# Shaping a minibinder to the sheet of a DUF503 protein

An arginine stands out among the mostly hydrophobic strands that form this site on the DUF503 domain-containing protein from Geothermobacter hydrogeniphilus. Facing it is a helical minibinder of 67 residues. All structures and binding outcomes here are computed, and none is measured.

Target: MPVAAASATARSEGWGMIVGILRLELLLHGPQSLKEKRGLLKKLIARLRNRFPISIAEVDHQDCWQRAGLGIVVVGVESAPIERLADRLEEEIAHSGLAETGLRHFELLHYSGVDDSGCI

Starting binder: SERRRRRELERLRREAARYREGGPILRRVRAILEAFAGRRPEEGMRFAILILEAFNRFMRRERRRRR

Computed backbone of the complex, before any changes:
Amino acid sequence: MPVAAASATARSEGWGMIVGILRLELLLHGPQSLKEKRGLLKKLIARLRNRFPISIAEVDHQDCWQRAGLGIVVVGVESAPIERLADRLEEEIAHSGLAETGLRHFELLHYSGVDDSGCI
Amino acid sequence: SERRRRRELERLRREAARYREGGPILRRVRAILEAFAGRRPEEGMRFAILILEAFNRFMRRERRRRR
């Protein structure tokens, strides 16, 4: 279960930190084994990492070759760019032809006054 | 697989400790790990690592942007 705090009041002040958390179910039609799935998913993840400033990994369904649960996290200072990035990510996955997207969960966590000790 | 799940939890906790202590975000990640331990501990742990990684990347980017 991802952190299920629904973002009812997404506020961006440009001074704090916002954590975007996206969980996507993927349906995989090509693989016929876990080895093939992992190869396909490795390629997809590498492509997404190269195109977007994100942290990404398989977070569920590791033992199922027909499905994958992707977890994606991004940190920024404003909510709107993070929301647009999530939309672009989903479009990129759909256009890849490697997977179909299914159930989607997305949330924003706001951190005000985060201590940046060691910074200026 | 309770034994496998427990080993994976310990591995993820060790990996999370690799990130330096940094105040509230690290405490939040620990709370996420504890909340998921009984139901979907592996998914929760994997998300916690992603959050720590994303935070670390953001902080390094902020350092470069300022200097």

The binder's third helix lies across the strands, while its second reaches target Tyr111. Each candidate makes replacements in the best binder so far, called the working design, and is compared with it.

## The arginine and the sheet beside it

Q: Is E43K+F47A predicted to outperform the starting design?

A: No, it falls far short, and no reliable complex emerges. Binder Glu43 forms a salt bridge with target Arg23, which lysine would repel. Binder Phe47 covers target Ile21, Arg23, Val59, Gly71 and Val73, a patch probably too broad for alanine. Either loss could be responsible.

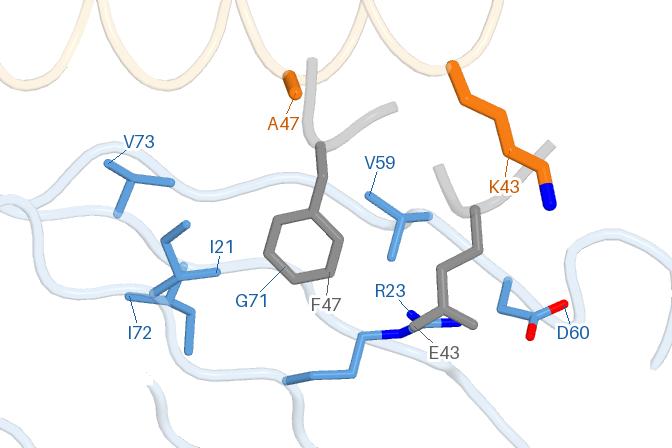
E43K+F47A near target Ile21, Arg23, Val59 and Asp60, with old side chains gray, new ones orange and target residues blue. Dashes in these pictures mark polar contacts in a single prediction; the description keeps to bonds found in a majority of the models.

Q: Does E21A+F58H weaken the predicted interaction?

A: No, it tightens, and this becomes the working design. The pose shifts, and binder position 21, previously without a steady contact, gains a backbone hydrogen bond to target Gly118. Binder His58 keeps target Val75 but gives up phenylalanine's contacts with Met17, Gly76 and Val77, so the gain cannot be assigned to histidine.

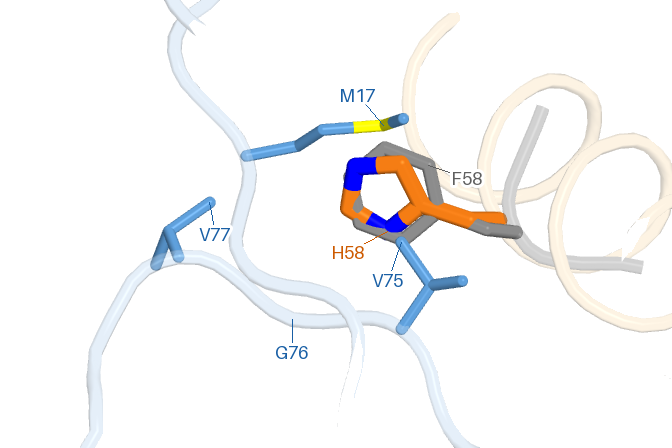
F58H beside target Met17, Val75, Gly76 and Val77.

Q: Does G22A+E43R make the binder stickier in the model?

A: No, less sticky, so it is dropped. Binder Arg43 trades the salt bridge with target Arg23 for one with Asp60, and now sits near Arg23's like charge. Arg23 may be the more valuable partner, although G22A also removes faint contacts with target Asp115 and Gly118.

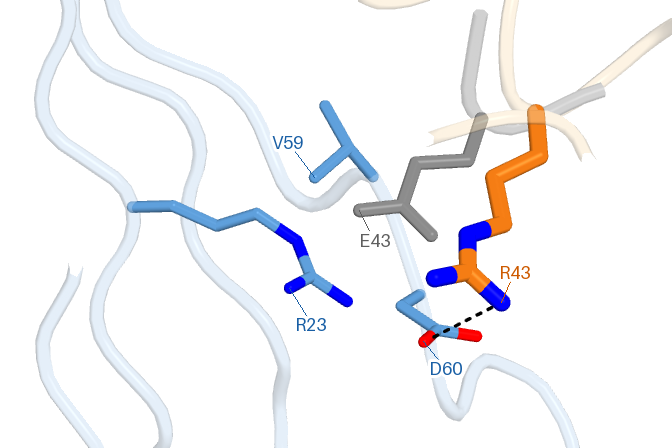
E43R with target Arg23, Val59 and Asp60.

Q: Does F47W+I51L+R63E do anything to predicted binding?

A: Yes, it strengthens it, and all three replacements carry forward. Binder Trp47 keeps phenylalanine's contacts and reaches target Val73, which position 47 had lost. Binder Leu51 moves from target Val73 to Val19, while Glu63 forfeits a salt bridge with target Asp116. Fuller coverage of the hydrophobic sheet plausibly outweighs that loss.

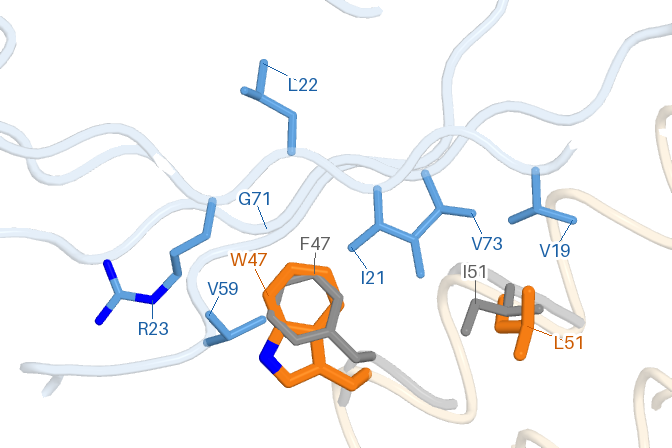
F47W+I51L against target Val19, Ile21, Arg23, Val59 and Val73.

Q: Does R46F+M59E+R66Y raise, lower or preserve predicted binding?

A: It lowers it sharply and is discarded. Binder Phe46 rests on target Val59 and Gln62 just as arginine does. Binder position 59 has no steady contact either way, and Tyr66 loses a slight touch on target Trp15. These changes explain little, but the pose also shifts, costing the second helix contacts with target Met17, Leu109 and Tyr111.

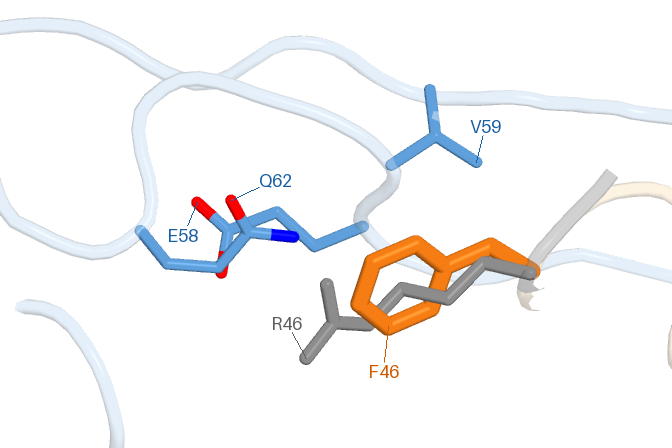
R46F near target Glu58, Val59 and Gln62.

## The middle of the sheet and the tyrosine flank

Q: Is it fair to say that P24R+L50K+H58D beats the working design in the model?

A: No, it does far worse, with no dependable pose. Binder Leu50 lies on target Ser55, Ile56, Ala57, Gly71 and Val73, where lysine would probably bury an unpaired charge. Charges also replace binder Pro24, against target Tyr111, and His58, against target Val75 and Gly76.

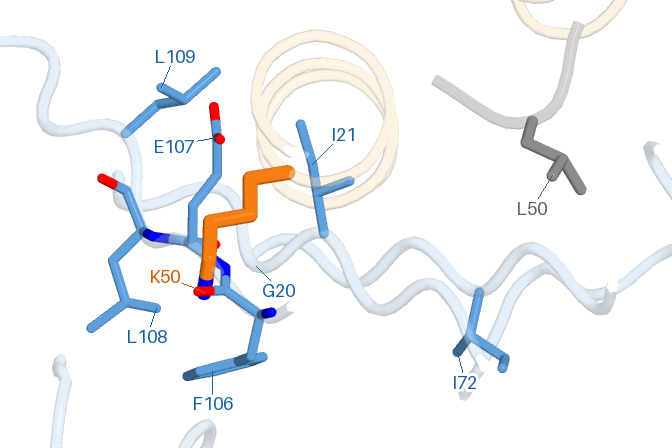
L50K, overlaid on the earlier pose, with target Ile21, Ile72, Phe106 and Leu109.

Q: Is the interaction expected to weaken with P24M+L50V+E53H?

A: Yes, greatly, so the working design stays. Binder Val50 is still hydrophobic but no longer reaches target Gly71. Binder Met24 leaves target Tyr111, and His53 only grazes target Ser55. The pose shifts, breaking the salt bridge from binder Arg40 to target Asp60. Shape may matter here as well as hydrophobicity.

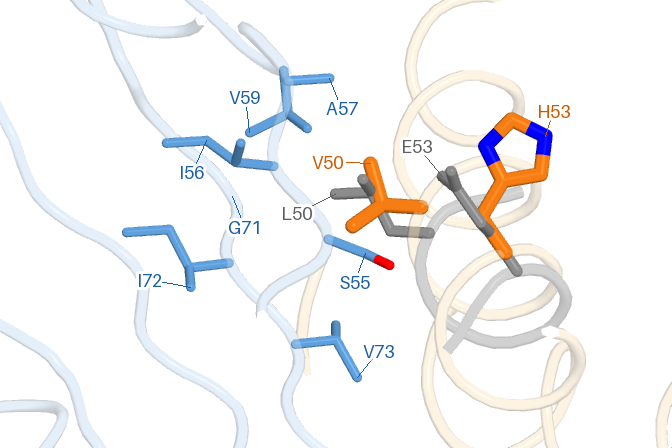
L50V+E53H over target Ser55, Ile56, Ala57, Gly71 and Val73.

Q: Should L50H+H58Q make the binder stickier?

A: No, it is predicted to be far less sticky and is set aside. The model cannot place it with confidence. A polar ring probably suits binder Leu50's hydrophobic seat poorly, and glutamine may not reproduce binder His58's fit against target Val75 and Gly76.

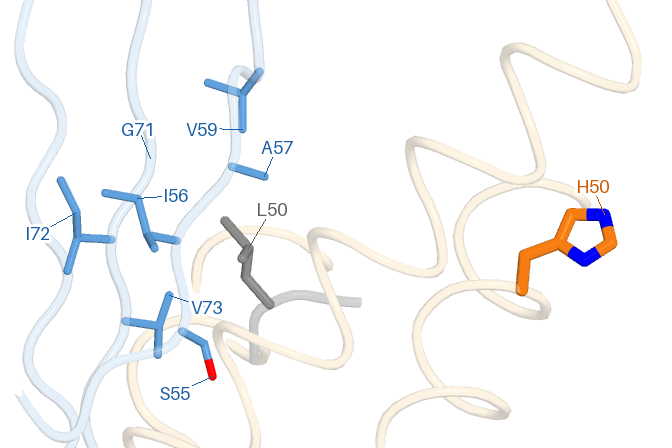
L50H, overlaid on the earlier pose, near target Ile56, Ala57, Gly71 and Val73.

Q: Does R20M+R28M affect computed binding at all?

A: Yes, it weakens it and is not kept. Binder position 20 has no steady contact before or after. Binder Arg28 leans on target Leu109, whereas Met28 settles on Tyr111. The pose shifts and binder Ile25 loses target Met17, so the flank may be seated less well.

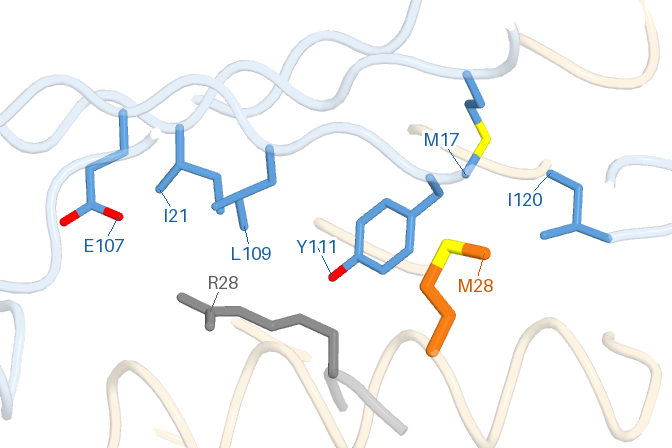
R28M near target Met17, Leu109 and Tyr111.

Q: Is L50G+E62L predicted to raise, lower or preserve binding?

A: It lowers it severely, yielding no trustworthy complex, and is dropped. Binder Glu62 has no steady target contact, which makes L50G the likelier cause. Glycine removes the side chain covering target Ala57 and its neighbours, and it tends to destabilize helices.

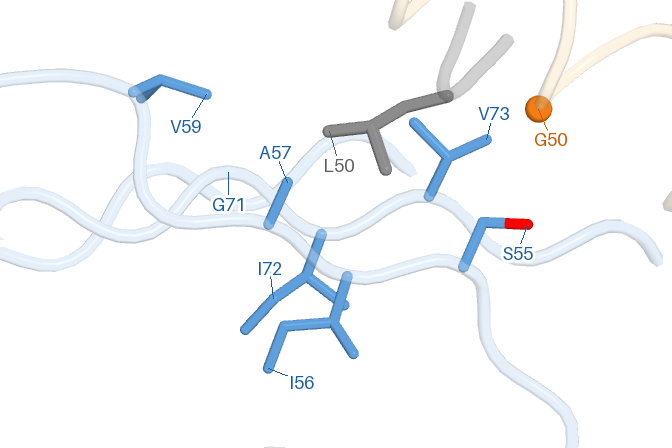
L50G above target Ser55, Ile56, Ala57, Gly71 and Val73.

Q: Does the model rank G22S+R28E+L51P above the working design?

A: No, far below, with the pose left uncertain and nothing carried forward. Binder Gly22 has no steady contact, but Arg28 rests on target Leu109 and Leu51 on target Val19. Proline probably disrupts the main binding helix, though the charge reversal at 28 may contribute.

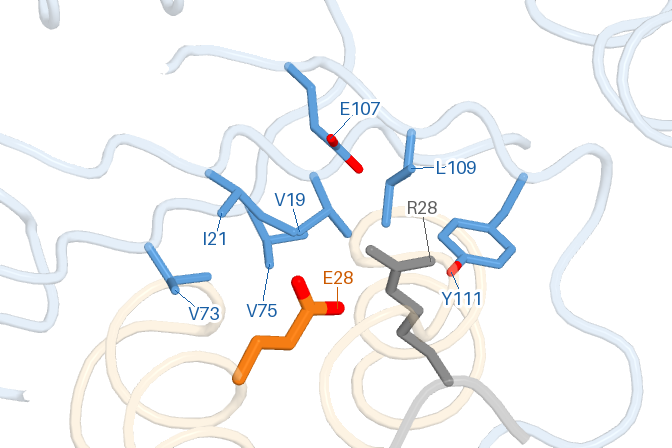
R28E, overlaid on the earlier pose, near target Glu107, Leu109 and Tyr111.

## The edges of the site

Q: Does R28K+R57L loosen the modelled interaction?

A: Yes, it weakens it, so neither replacement stays. Binder Lys28 moves from target Leu109 to Tyr111. Binder Arg57 hydrogen bonds to target Ser55 and the backbone of Ile54, which leucine's side chain cannot do. The backbone hydrogen bond from binder Ala54 to target Ser55 also disappears, and new bonds to that serine from binder Leu50 and Glu53 apparently do not compensate.

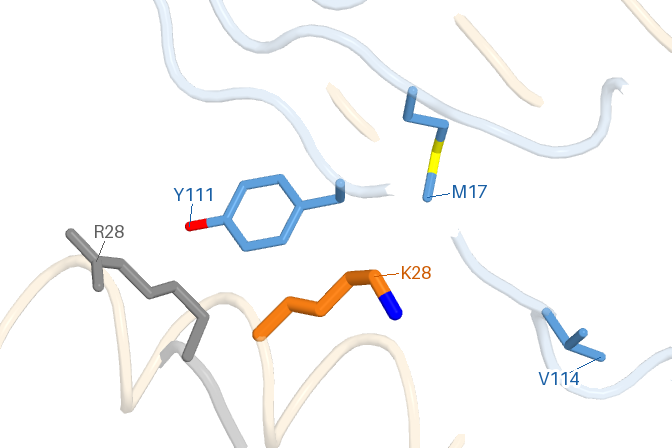
R28K near target Met17, Tyr111 and Val114, with the old binder overlaid on the new pose.

Q: Is E53I+H58S predicted to add stickiness?

A: No, it is much less sticky, has no convincing pose and is discarded. Isoleucine puts a branched hydrocarbon where binder Glu53 meets polar target Ser55. Serine is probably too small to take over binder His58's packing on target Val75 and Gly76.

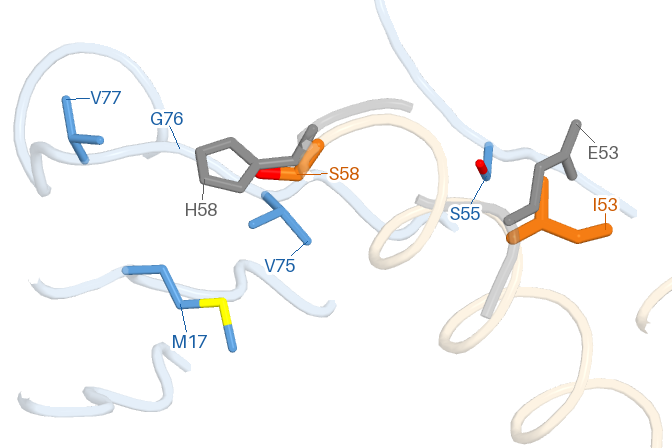
E53I+H58S, overlaid on the earlier pose, near target Ser55, Val75 and Gly76.

Q: Does R20P+A21K make any difference to predicted binding?

A: Yes, it strengthens it, giving a new working design. Binder Ala21 has no steady contact by this stage, whereas Lys21 lies against target Trp15, a natural partner for a long, positively charged side chain. Binder Arg28 gains a hydrogen bond to target Tyr111, while Glu53 leaves target Ser55. Binder Pro20 makes no steady contact but might help by stiffening the backbone.

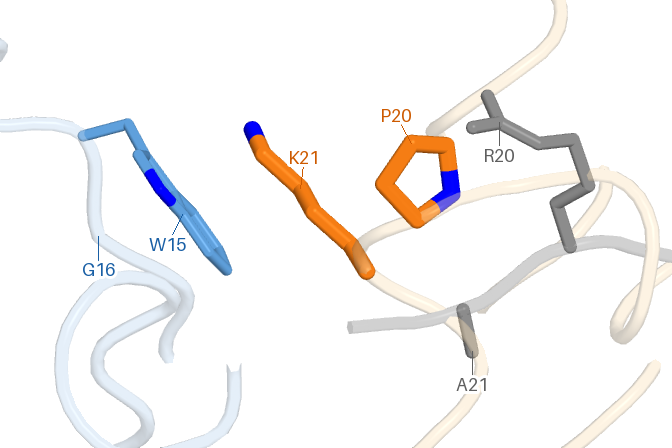
R20P+A21K beside target Trp15 and Gly16, with the old binder overlaid on the new pose.

Q: Does expected binding rise, fall or hold with P24N+L50D+R61Q?

A: It falls steeply, no credible pose remains, and the working design stands. Aspartate at binder position 50 would press a charge onto the hydrophobic sheet. Binder Pro24's packing on target Tyr111 may also be missed, more so than binder Arg61's brush with target Pro53.

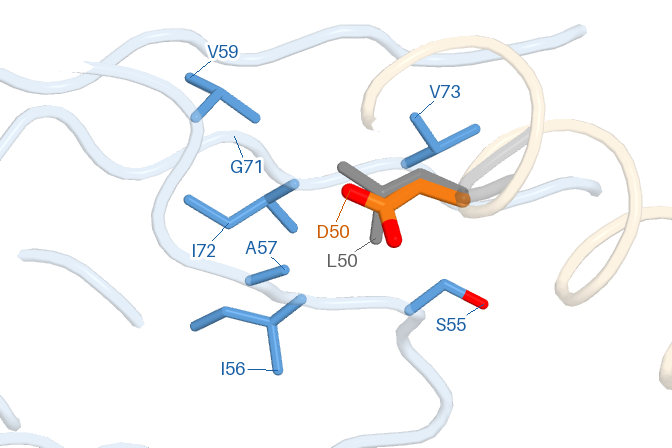
L50D, overlaid on the earlier pose, near target Ile56, Ala57, Gly71 and Val73.

Q: Is R27K+R28K predicted to outperform the working design?

A: No, it is on par and is not adopted. Binder position 27 has no steady contact either way. Binder Lys28 still rests on target Leu109 but lacks arginine's hydrogen bond to Tyr111, which therefore seems dispensable. This points to R57L as the likelier problem in R28K+R57L, though the working design has since changed.

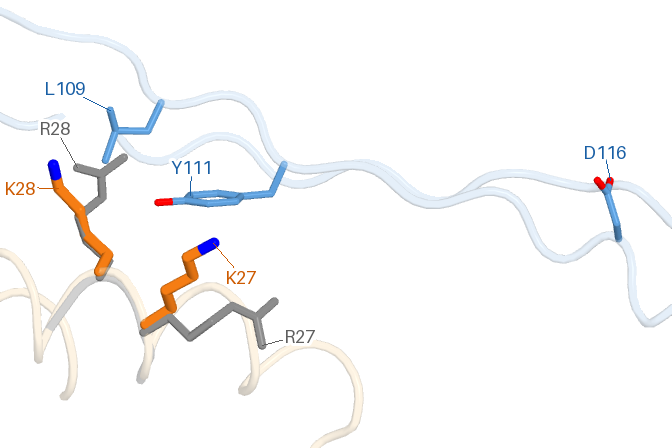
R27K+R28K with target Leu109, Tyr111 and Asp116.

## The whole interface

The best design differs from the start by R20P+E21K+F47W+I51L+F58H+R63E. It is predicted to bind far better, with a confidently modelled interface.

Final binder: SERRRRRELERLRREAARYPKGGPILRRVRAILEAFAGRRPEEGMRWAILLLEAFNRHMRREERRRR

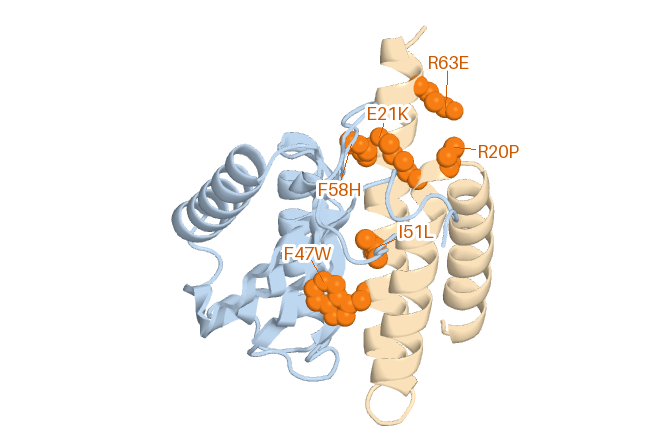
The final complex, with the target pale blue, the binder pale orange and side chains that differ from the start as orange spheres.

Because replacements came in groups, single-position preferences are inferences. The predictions favor a hydrophobic core on the binder's third helix: a large aromatic at 47 over target Ile21 and Val59, leucine at 50 over target Ala57 and Val73, and leucine at 51 on target Val19. Binder Phe55 covers target Met17, and a ring at binder position 58 covers target Val75.

Around that core, they favor binder Glu43 facing target Arg23, binder Arg40 facing target Asp60, and binder Arg57 hydrogen bonding to target Ile54 and Ser55. On the second helix, they favor Lys21 against target Trp15, Pro24 and Ile25 against target Tyr111, and arginine or lysine at 28 on target Leu109.

The binder changes that the predictions argue against are a positive charge at 43, a tiny side chain at 47, a smaller, polar or charged residue at 50, proline at 51, and the loss of hydrogen bonding at 57 or of the ring at 58.